# Substitutions in a minibinder against UPF0262 protein PB2503_01997

This site on the alphaproteobacterial UPF0262 protein PB2503_01997 mixes acidic, basic and nonpolar side chains across a mostly helical surface. A binder has to cover the nonpolar parts without cutting charged groups off from water and leaving them unpaired. All structures and binding outcomes here were computed, and none was measured.

Target sequence: MTERLVAIDIDEGSLGARSSEVDHERKVAMHDLLEENRFAPVGGEDKGPYRLKLFEQNGRLVFDVSTEAGDPLIQHHLSMTPFRRLIKDYFMLCETYYDAIRAAMPEKLETVDMARRSVHNEATELLQKRLEGKISTDFDTARRLFTLICSISLRASSRGDR

Starting minibinder, 94 residues: SGPAEDPRLIREFMDELFNDPEVNNVDAIIRVLFRAARQLSPEGRVALLMALKERAEANPDDEHAQDAYQIFIIILFQMGDEESFQAFLAAVRS

Predicted starting complex, target first:
Amino acid sequence: MTERLVAIDIDEGSLGARSSEVDHERKVAMHDLLEENRFAPVGGEDKGPYRLKLFEQNGRLVFDVSTEAGDPLIQHHLSMTPFRRLIKDYFMLCETYYDAIRAAMPEKLETVDMARRSVHNEATELLQKRLEGKISTDFDTARRLFTLICSISLRASSRGDR
Amino acid sequence: SGPAEDPRLIREFMDELFNDPEVNNVDAIIRVLFRAARQLSPEGRVALLMALKERAEANPDDEHAQDAYQIFIIILFQMGDEESFQAFLAAVRS
């Protein structure tokens, strides 16, 4: 199947320090995404497999798609605005979730896990809608892309810049 | 493969995670644990997660044990395996 990503480049240089949990979330999503995915730019389906450079620029999320050989195909720019609250909520729920795991508080875990899954699914559906007519993905590919998007836009506040 | 192989597979994955010198970083832990998630039954995933939890709790200063436990939780979440995670929560409560 040539309608797939074989490489993803994420611009980590524009983000502040991140927690180990955020780094683990990103690495797991990256591994899973590259092992199995469905991805193709609309109108370029015969040019696969693809490379993706994913980054934020001026409040917009940029999908820079190229061929496997690196030849540019297309760039799509999406507003980050509709995602910002979902990203914030997702990370707040992730932090609460990992704190509850460390504290062995199973009733709190169940509630937070349900909320975390709901926010993640809502954000995935939004991403697929915003990519409609631009980039074709299955739901699982979009889920993992959202996790990567979260890692790009998250700024760790350990240095006080938030 | 099926549930009958889970106890053997869990022993093998735990040995690989903690006794193979090549499994010494987060990327290597992720690769092993993804294989485990794909090969184990839902019951086997819960059993592995419980074993990882027990090891992490027994070794609170061992970053490798802490990472393995956390990473497997992340893997099950990103796979969408809600059933295994709910069974894990029920087992922790008992």
């Amino acid at each position: 199947m040539t309608e797939r990503l074989v490489a993803i480049d994420i611009d980590e240089g524009s983000l502040g320090a991140r927690s180990s949990e955020v780094d683990h979330e990103r690495k797991v999503a990256m591994h899973d995404l590259l092992e199995e995915n469905r991805f193709a730019p609309v109108g370029g389906e015969d040019k696969g497999p693809y490379r993706l450079k994913l980054f934020e620029q001026n409040g917009r999320l940029v999908f820079d798609v190229s061929t496997e050989a690196g030849d540019p195909l297309i760039q799509h720019h999406l507003s980050m605005t509709p995602f910002r609250r979902l990203i914030k909520d997702y990370f707040m729920l992730c932090e609460t979730y990992y704190d509850a795991i460390r504290a062995a508080m199973p009733e709190k875990l169940e509630t937070v896990d349900m909320a975390r899954r709901s926010v993640h699914n809502e954000a995935t559906e939004l991403l697929q809608k915003r990519l409609e007519g631009k980039i074709s993905t299955d739901f699982d590919t979009a889920r993992r892309l959202f996790t990567l998007i979260c890692s790009i836009s998250l700024r760790a506040s350990s240095r006080g810049d938030r | 493969s099926g549930p009958a192989e889970d106890p053997r597979l869990i022993r093998e994955f735990m040995d690989e995670l903690f006794n193979d010198p090549e499994v010494n970083n987060v990327d290597a832990i992720i690769r092993v644990l993804f294989r485990a998630a794909r090969q184990l039954s839902p019951e086997g995933r819960v059993a592995l997660l419980m074993a990882l939890k027990e090891r992490a709790e027994a070794n609170p200063d061992d970053e490798h044990a802490q990472d393995a436990y956390q990473i497997f939780i992340i893997i099950l979440f990103q796979m969408g395996d809600e059933e295994s995670f709910q069974a894990f929560l029920a087992a922790v409560r008992s």

Each step made substitutions in the parent, the best binder design up to that point, and was judged against it.

## 1. Ile71→Asn

This substitution seemed to hurt predicted binding severely. Ile71, on binder helix 4, had rested against target His24. The variant could not be placed reliably on the target, so loss of nonpolar packing is only a plausible cause. The parent stayed.

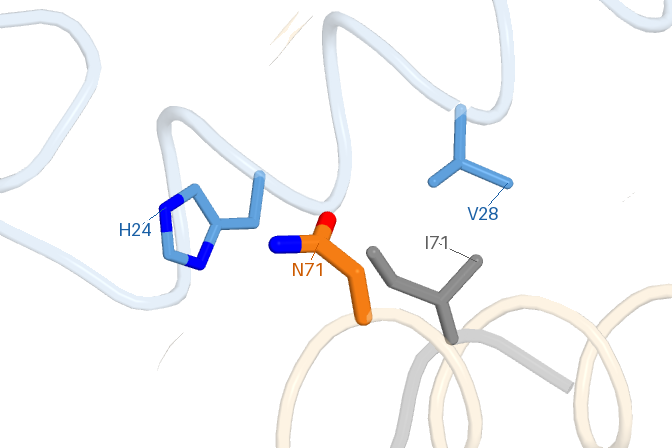
Ile71→Asn near target His24 and Val28, with the old side chain gray, the new one orange and target residues blue. Throughout, dashed lines are the polar contacts of just the one model drawn; some don't hold up in repeat predictions, and the text doesn't count them.

## 2. Phe34→Gln + Glu82→Trp

Placed in the parent, this pair shifted predicted binding unfavorably and was dropped. On binder helix 2, Phe34 had covered target Val28, His31 and Asp32, whereas glutamine offered only a hydrogen bond to Asp32. On helix 5, tryptophan merely grazed target Arg117, which Glu82 had leaned against. Either loss of packing could have been responsible.

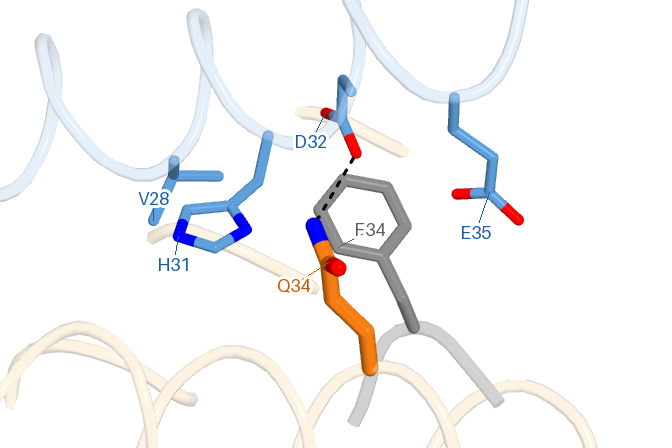
Phe34→Gln with target Val28, His31, Asp32 and Glu35.

## 3. Ile75→Glu

The Ile75→Glu mutant was expected to bind far less avidly than the parent and was discarded. The helix 4 isoleucine had touched target Val28, and no dependable complex emerged with glutamate. A carboxylate beside valine would probably shed water without finding a partner.

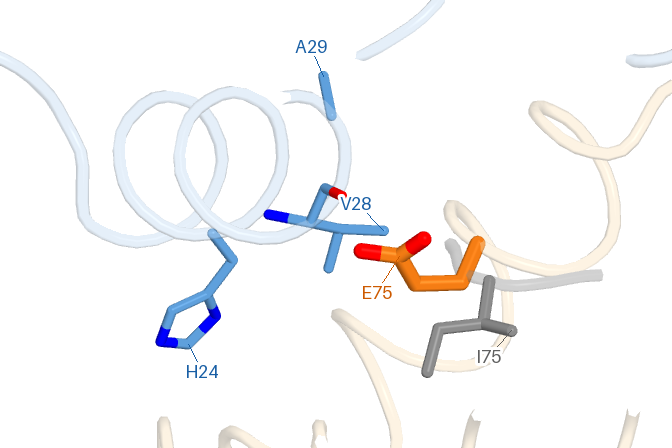
Ile75→Glu laid onto the parent's pose, with target His24, Val28 and Ala29.

## 4. Arg38→Trp

Of the parent and this variant, the better predicted binder was the parent, by a wide margin. Arg38, on binder helix 2, had formed salt bridges with target Asp32 and Glu35. The variant's placement was uncertain, but a bulky, neutral ring presumably could not replace a positive charge at this acidic patch.

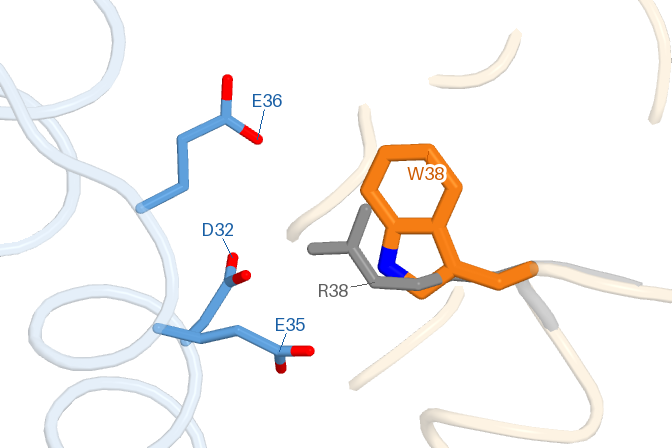
Arg38→Trp overlaid on the parent's pose, with target Asp32, Glu35 and Glu36.

## 5. Phe77→Lys

Lysine here appeared to weaken modelled binding and was not kept. Phe77, on binder helix 4, had nestled against target Tyr90, Arg116 and Arg117. Lysine paired with target Asp113 but brought its positive charge close to Arg117, and binder Phe85 lost touch with Asp113. Repulsion and lost packing may have outweighed the new salt bridge.

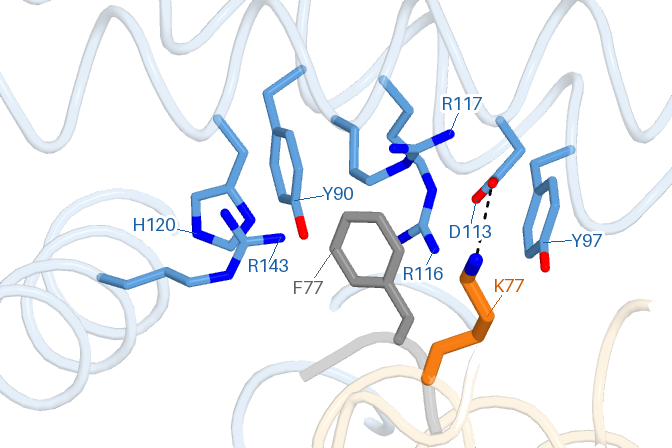
Phe77→Lys among target Tyr90, Asp113, Arg116 and Arg117.

## 6. Tyr69→Lys

Introducing Tyr69→Lys moved predicted binding sharply for the worse, so the parent remained. The helix 4 tyrosine had lain against target Ile101. The variant gave no trustworthy arrangement to inspect, though a flexible, charged chain would likely cover isoleucine less well than a ring.

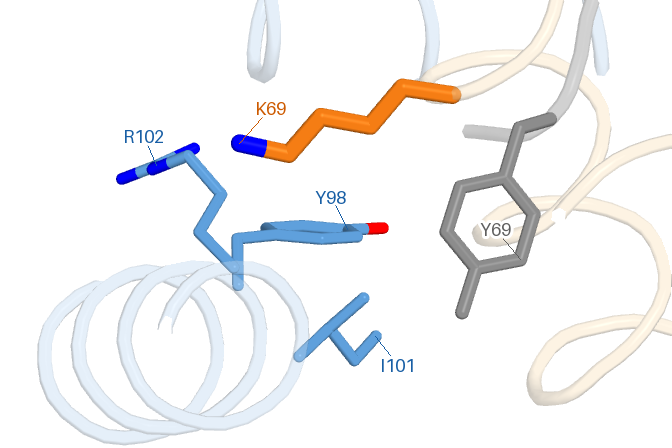
Tyr69→Lys superimposed on the parent's pose, with target Tyr98, Ile101 and Arg102.

## 7. Phe77→Gln + Glu82→Asp

This double mutant was predicted to bind much less avidly than the parent and was set aside. It removed the binder ring that met target Tyr90, Arg116 and Arg117, and shortened the acid beside Arg117. No reliable complex was obtained, and the two effects could not be separated.

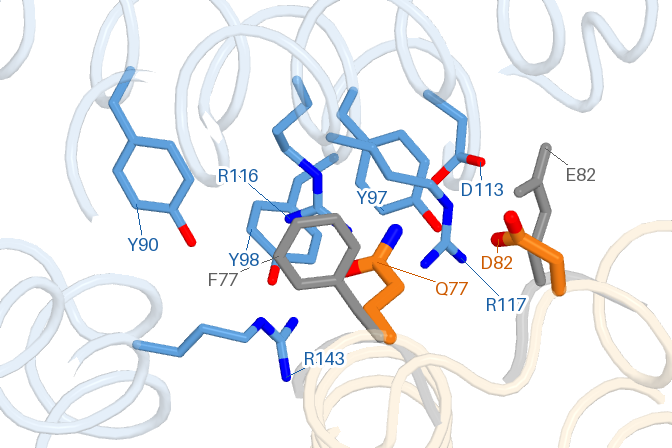
Phe77→Gln + Glu82→Asp laid onto the parent's pose, with target Tyr90, Arg116 and Arg117.

## 8. Arg93→Gln

Between the parent and the Arg93→Gln variant, the prediction favored the variant, which became the new parent. On binder helix 5, glutamine kept arginine's contact with target Pro106 but gave up the salt bridge to Glu110. Binder Ile73 now reached target Tyr98, and binder Phe88 met target Ile101 and Leu109. The gain may have come from this wider nonpolar packing.

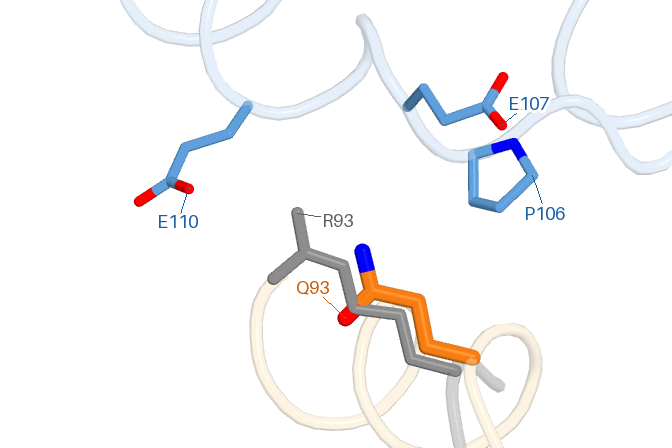
Arg93→Gln with target Pro106, Glu107 and Glu110.

## 9. Asp81→Leu

This change seemed to damage predicted binding badly and was rejected. Neither residue at this binder loop position held a lasting contact with the target. Packing shifted elsewhere: binder Ile73 traded target Tyr98 for Tyr97, while binder Phe85 and Phe88 lost target Leu109 and Ile101, respectively. Aspartate may have supported the turn into helix 5, an indirect role that the contacts could not confirm.

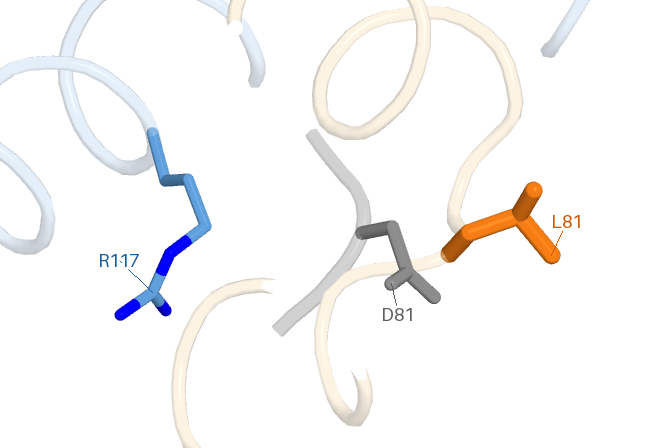
Asp81→Leu near target Arg117.

## 10. Phe77→Asp

Placed in the parent, Phe77→Asp left predicted binding about where it was and was not adopted. In this parent the ring had touched target Tyr90, Cys94, Tyr97, Tyr98 and Arg116. Aspartate instead hydrogen-bonded to Tyr98 and formed a salt bridge with Arg116, while binder Glu82 paired with target Arg117. These polar gains apparently offset the lost packing.

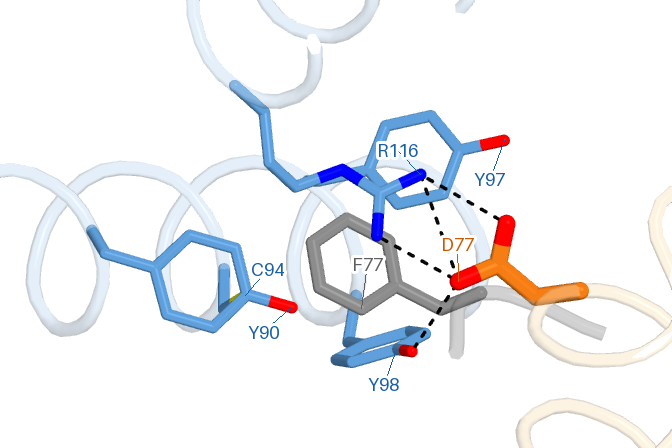
Phe77→Asp with target Tyr90, Cys94, Tyr97, Tyr98 and Arg116.

## 11. Gln78→Glu

The Gln78→Glu mutant was expected to bind far more weakly than the parent, which was retained. From the loop after binder helix 4, glutamine had hydrogen-bonded to the backbone of target Glu25 and Ala29. Glutamate formed salt bridges with target Arg143 and Arg144 but sat close to acidic Glu25 and Asp32. Repulsion and the loss of the amide's hydrogen-bond donor probably cost more than those bridges returned.

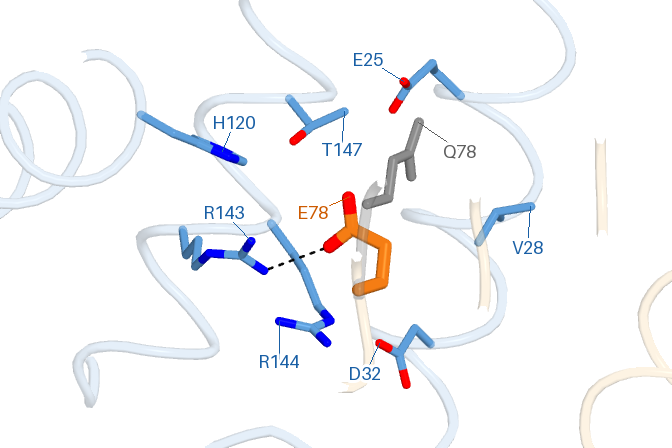
Gln78→Glu with target Glu25, Asp32, Arg143 and Arg144.

## 12. Gln70→Ser

Of the two designs, the better predicted binder was the Gln70→Ser variant, and it became the parent. On binder helix 4, serine preserved the hydrogen bond to target His24 while letting go of Glu21. Target Arg102 gained a contact with binder Tyr69 and a backbone hydrogen bond from binder Lys53, although binder Gln78 lost several interactions. The shorter side chain may have let the helix settle differently.

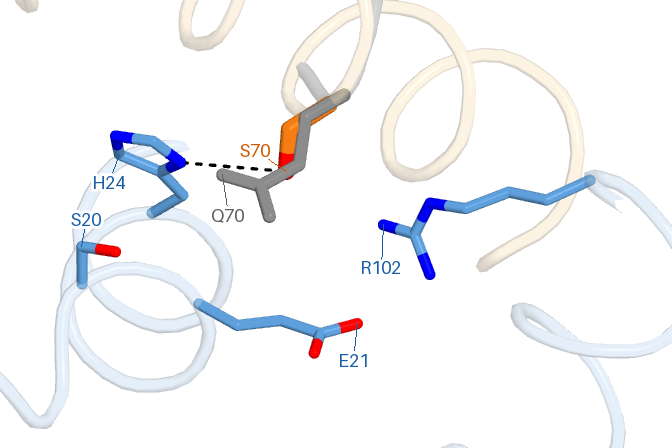
Gln70→Ser with target Ser20, Glu21, His24 and Arg102.

## 13. Ala47→Arg

This substitution seemed not to matter for predicted binding and was not carried forward. Position 47, on binder helix 3, lay away from the target with either side chain, which probably explained the tolerance. A new contact between binder Met79 and target Asp32 brought no evident benefit.

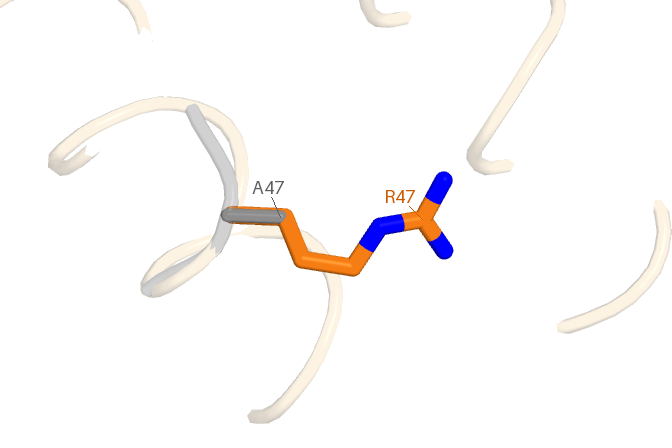
Ala47→Arg, with no target residue near enough to be drawn.

## 14. Phe77→Tyr

In the parent, Phe77→Tyr shifted modelled binding strongly downward and was dropped. Phenylalanine had by now settled against target Tyr97 and Ile101. Tyrosine instead lay among target Arg116, Arg117 and Arg143, hydrogen-bonding to His120 and Arg143, and the binder's Lys53 and Tyr69 lost hold of target Arg102. The hydroxyl may have drawn the ring toward polar partners at the expense of the wider fit.

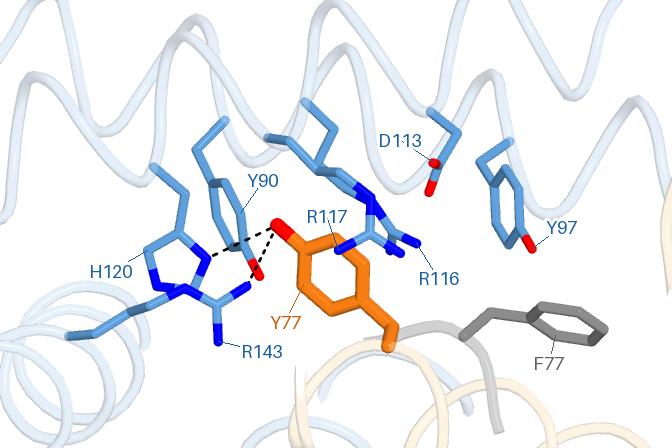
Phe77→Tyr with target Tyr97, Arg116, Arg117, His120 and Arg143.

## 15. Gln93→Phe

The Gln93→Phe mutant was predicted to bind much less avidly than the parent and was discarded. The ring extended glutamine's contact with target Pro106 to Ala104 and Leu109. However, binder Phe85 lost Leu109, and binder Lys53 and Tyr69 again parted from target Arg102. The added local packing seemed to disturb better contacts elsewhere.

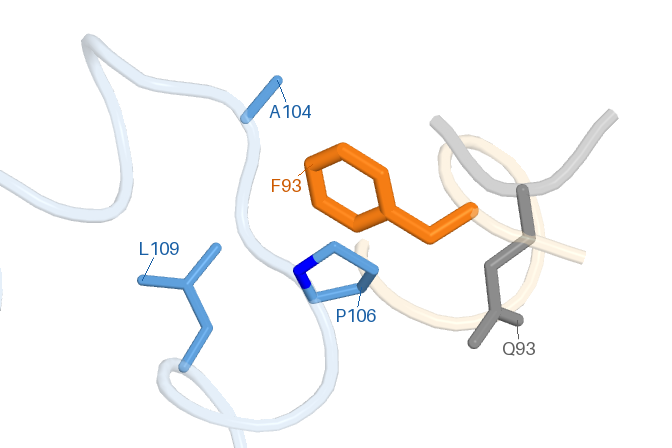
Gln93→Phe with target Ala104, Pro106 and Leu109.

## 16. Ala91→Phe + Gln93→Arg

Set against the parent, this variant was the better predicted binder, and both helix 5 substitutions were carried forward. Arg93 restored the salt bridge to target Glu110 in place of glutamine's contact with Pro106. Binder position 91 made no persistent target contact before or after. Neither change could be credited alone, particularly since removing the same arginine had been favorable in step 8.

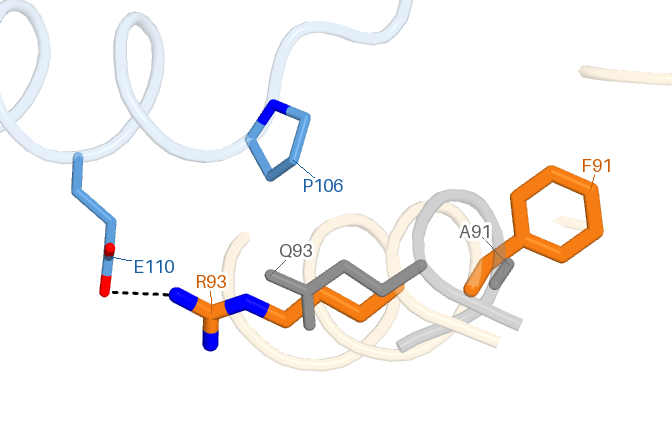
Ala91→Phe + Gln93→Arg with target Pro106 and Glu110.

## 17. Ile74→Leu + Ile75→Val

This helix 4 pair appeared to make little difference to predicted binding, so the parent stood. Leucine kept isoleucine's contacts with target His24, Glu25, Val28 and Tyr98, while the smaller valine only brushed Val28. Binder Ser70 lost its hydrogen bond to His24, and binder Gln78 regained one to the target's Ala29 backbone. Staying aliphatic probably preserved enough of the fit.

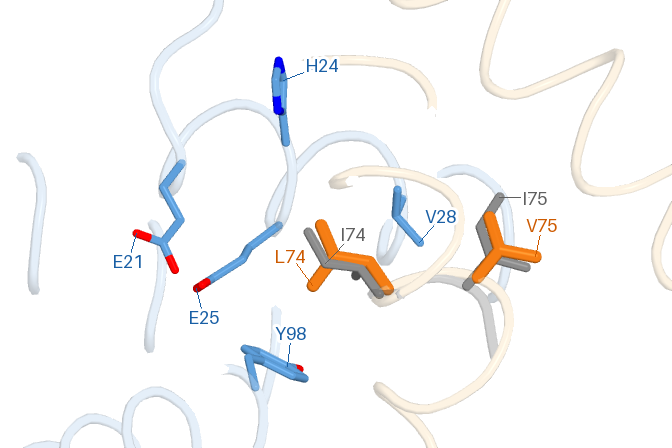
Ile74→Leu + Ile75→Val with target His24, Glu25, Val28 and Tyr98.

## The resulting design

The best design came from step 16 and differed from the start by Gln70→Ser + Ala91→Phe, with Arg93 restored. Its interface was modelled with confidence, and it was predicted to bind far better than the starting design.

Final sequence: SGPAEDPRLIREFMDELFNDPEVNNVDAIIRVLFRAARQLSPEGRVALLMALKERAEANPDDEHAQDAYSIFIIILFQMGDEESFQAFLAFVRS

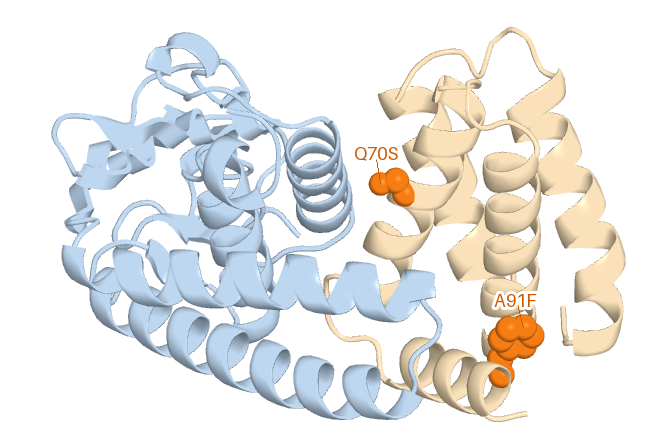
The final complex, with the target pale blue, the binder pale orange and side chains that differ from the start as orange spheres.

## What the target wants from a binder

The predictions favored nonpolar coverage of two target patches. Around His24 and Val28, the binder supplied Ile30, Phe34, Ile71, Ile74 and Ile75; a conservative aliphatic pair was tolerated at 74 and 75, but asparagine at 71 and glutamate at 75 were not. Target Tyr97, Tyr98, Ile101, Arg102 and Leu109 were covered by the binder's Tyr69, Ile73, Phe77, Phe85 and Phe88. At binder position 77, phenylalanine was never bettered: aspartate roughly matched it, while lysine and tyrosine fell short.

Among the binder's polar positions, the predictions favored arginine at 38 facing target Glu35, a small serine at 70 beside target His24, neutral glutamine at 78 and aspartate in the loop at 81. Position 93 accepted glutamine or, alongside Phe91, arginine, but not phenylalanine. They argued against placing a charge near like charges, even to gain a salt bridge, and against adding local contacts that loosened the rest of the interface.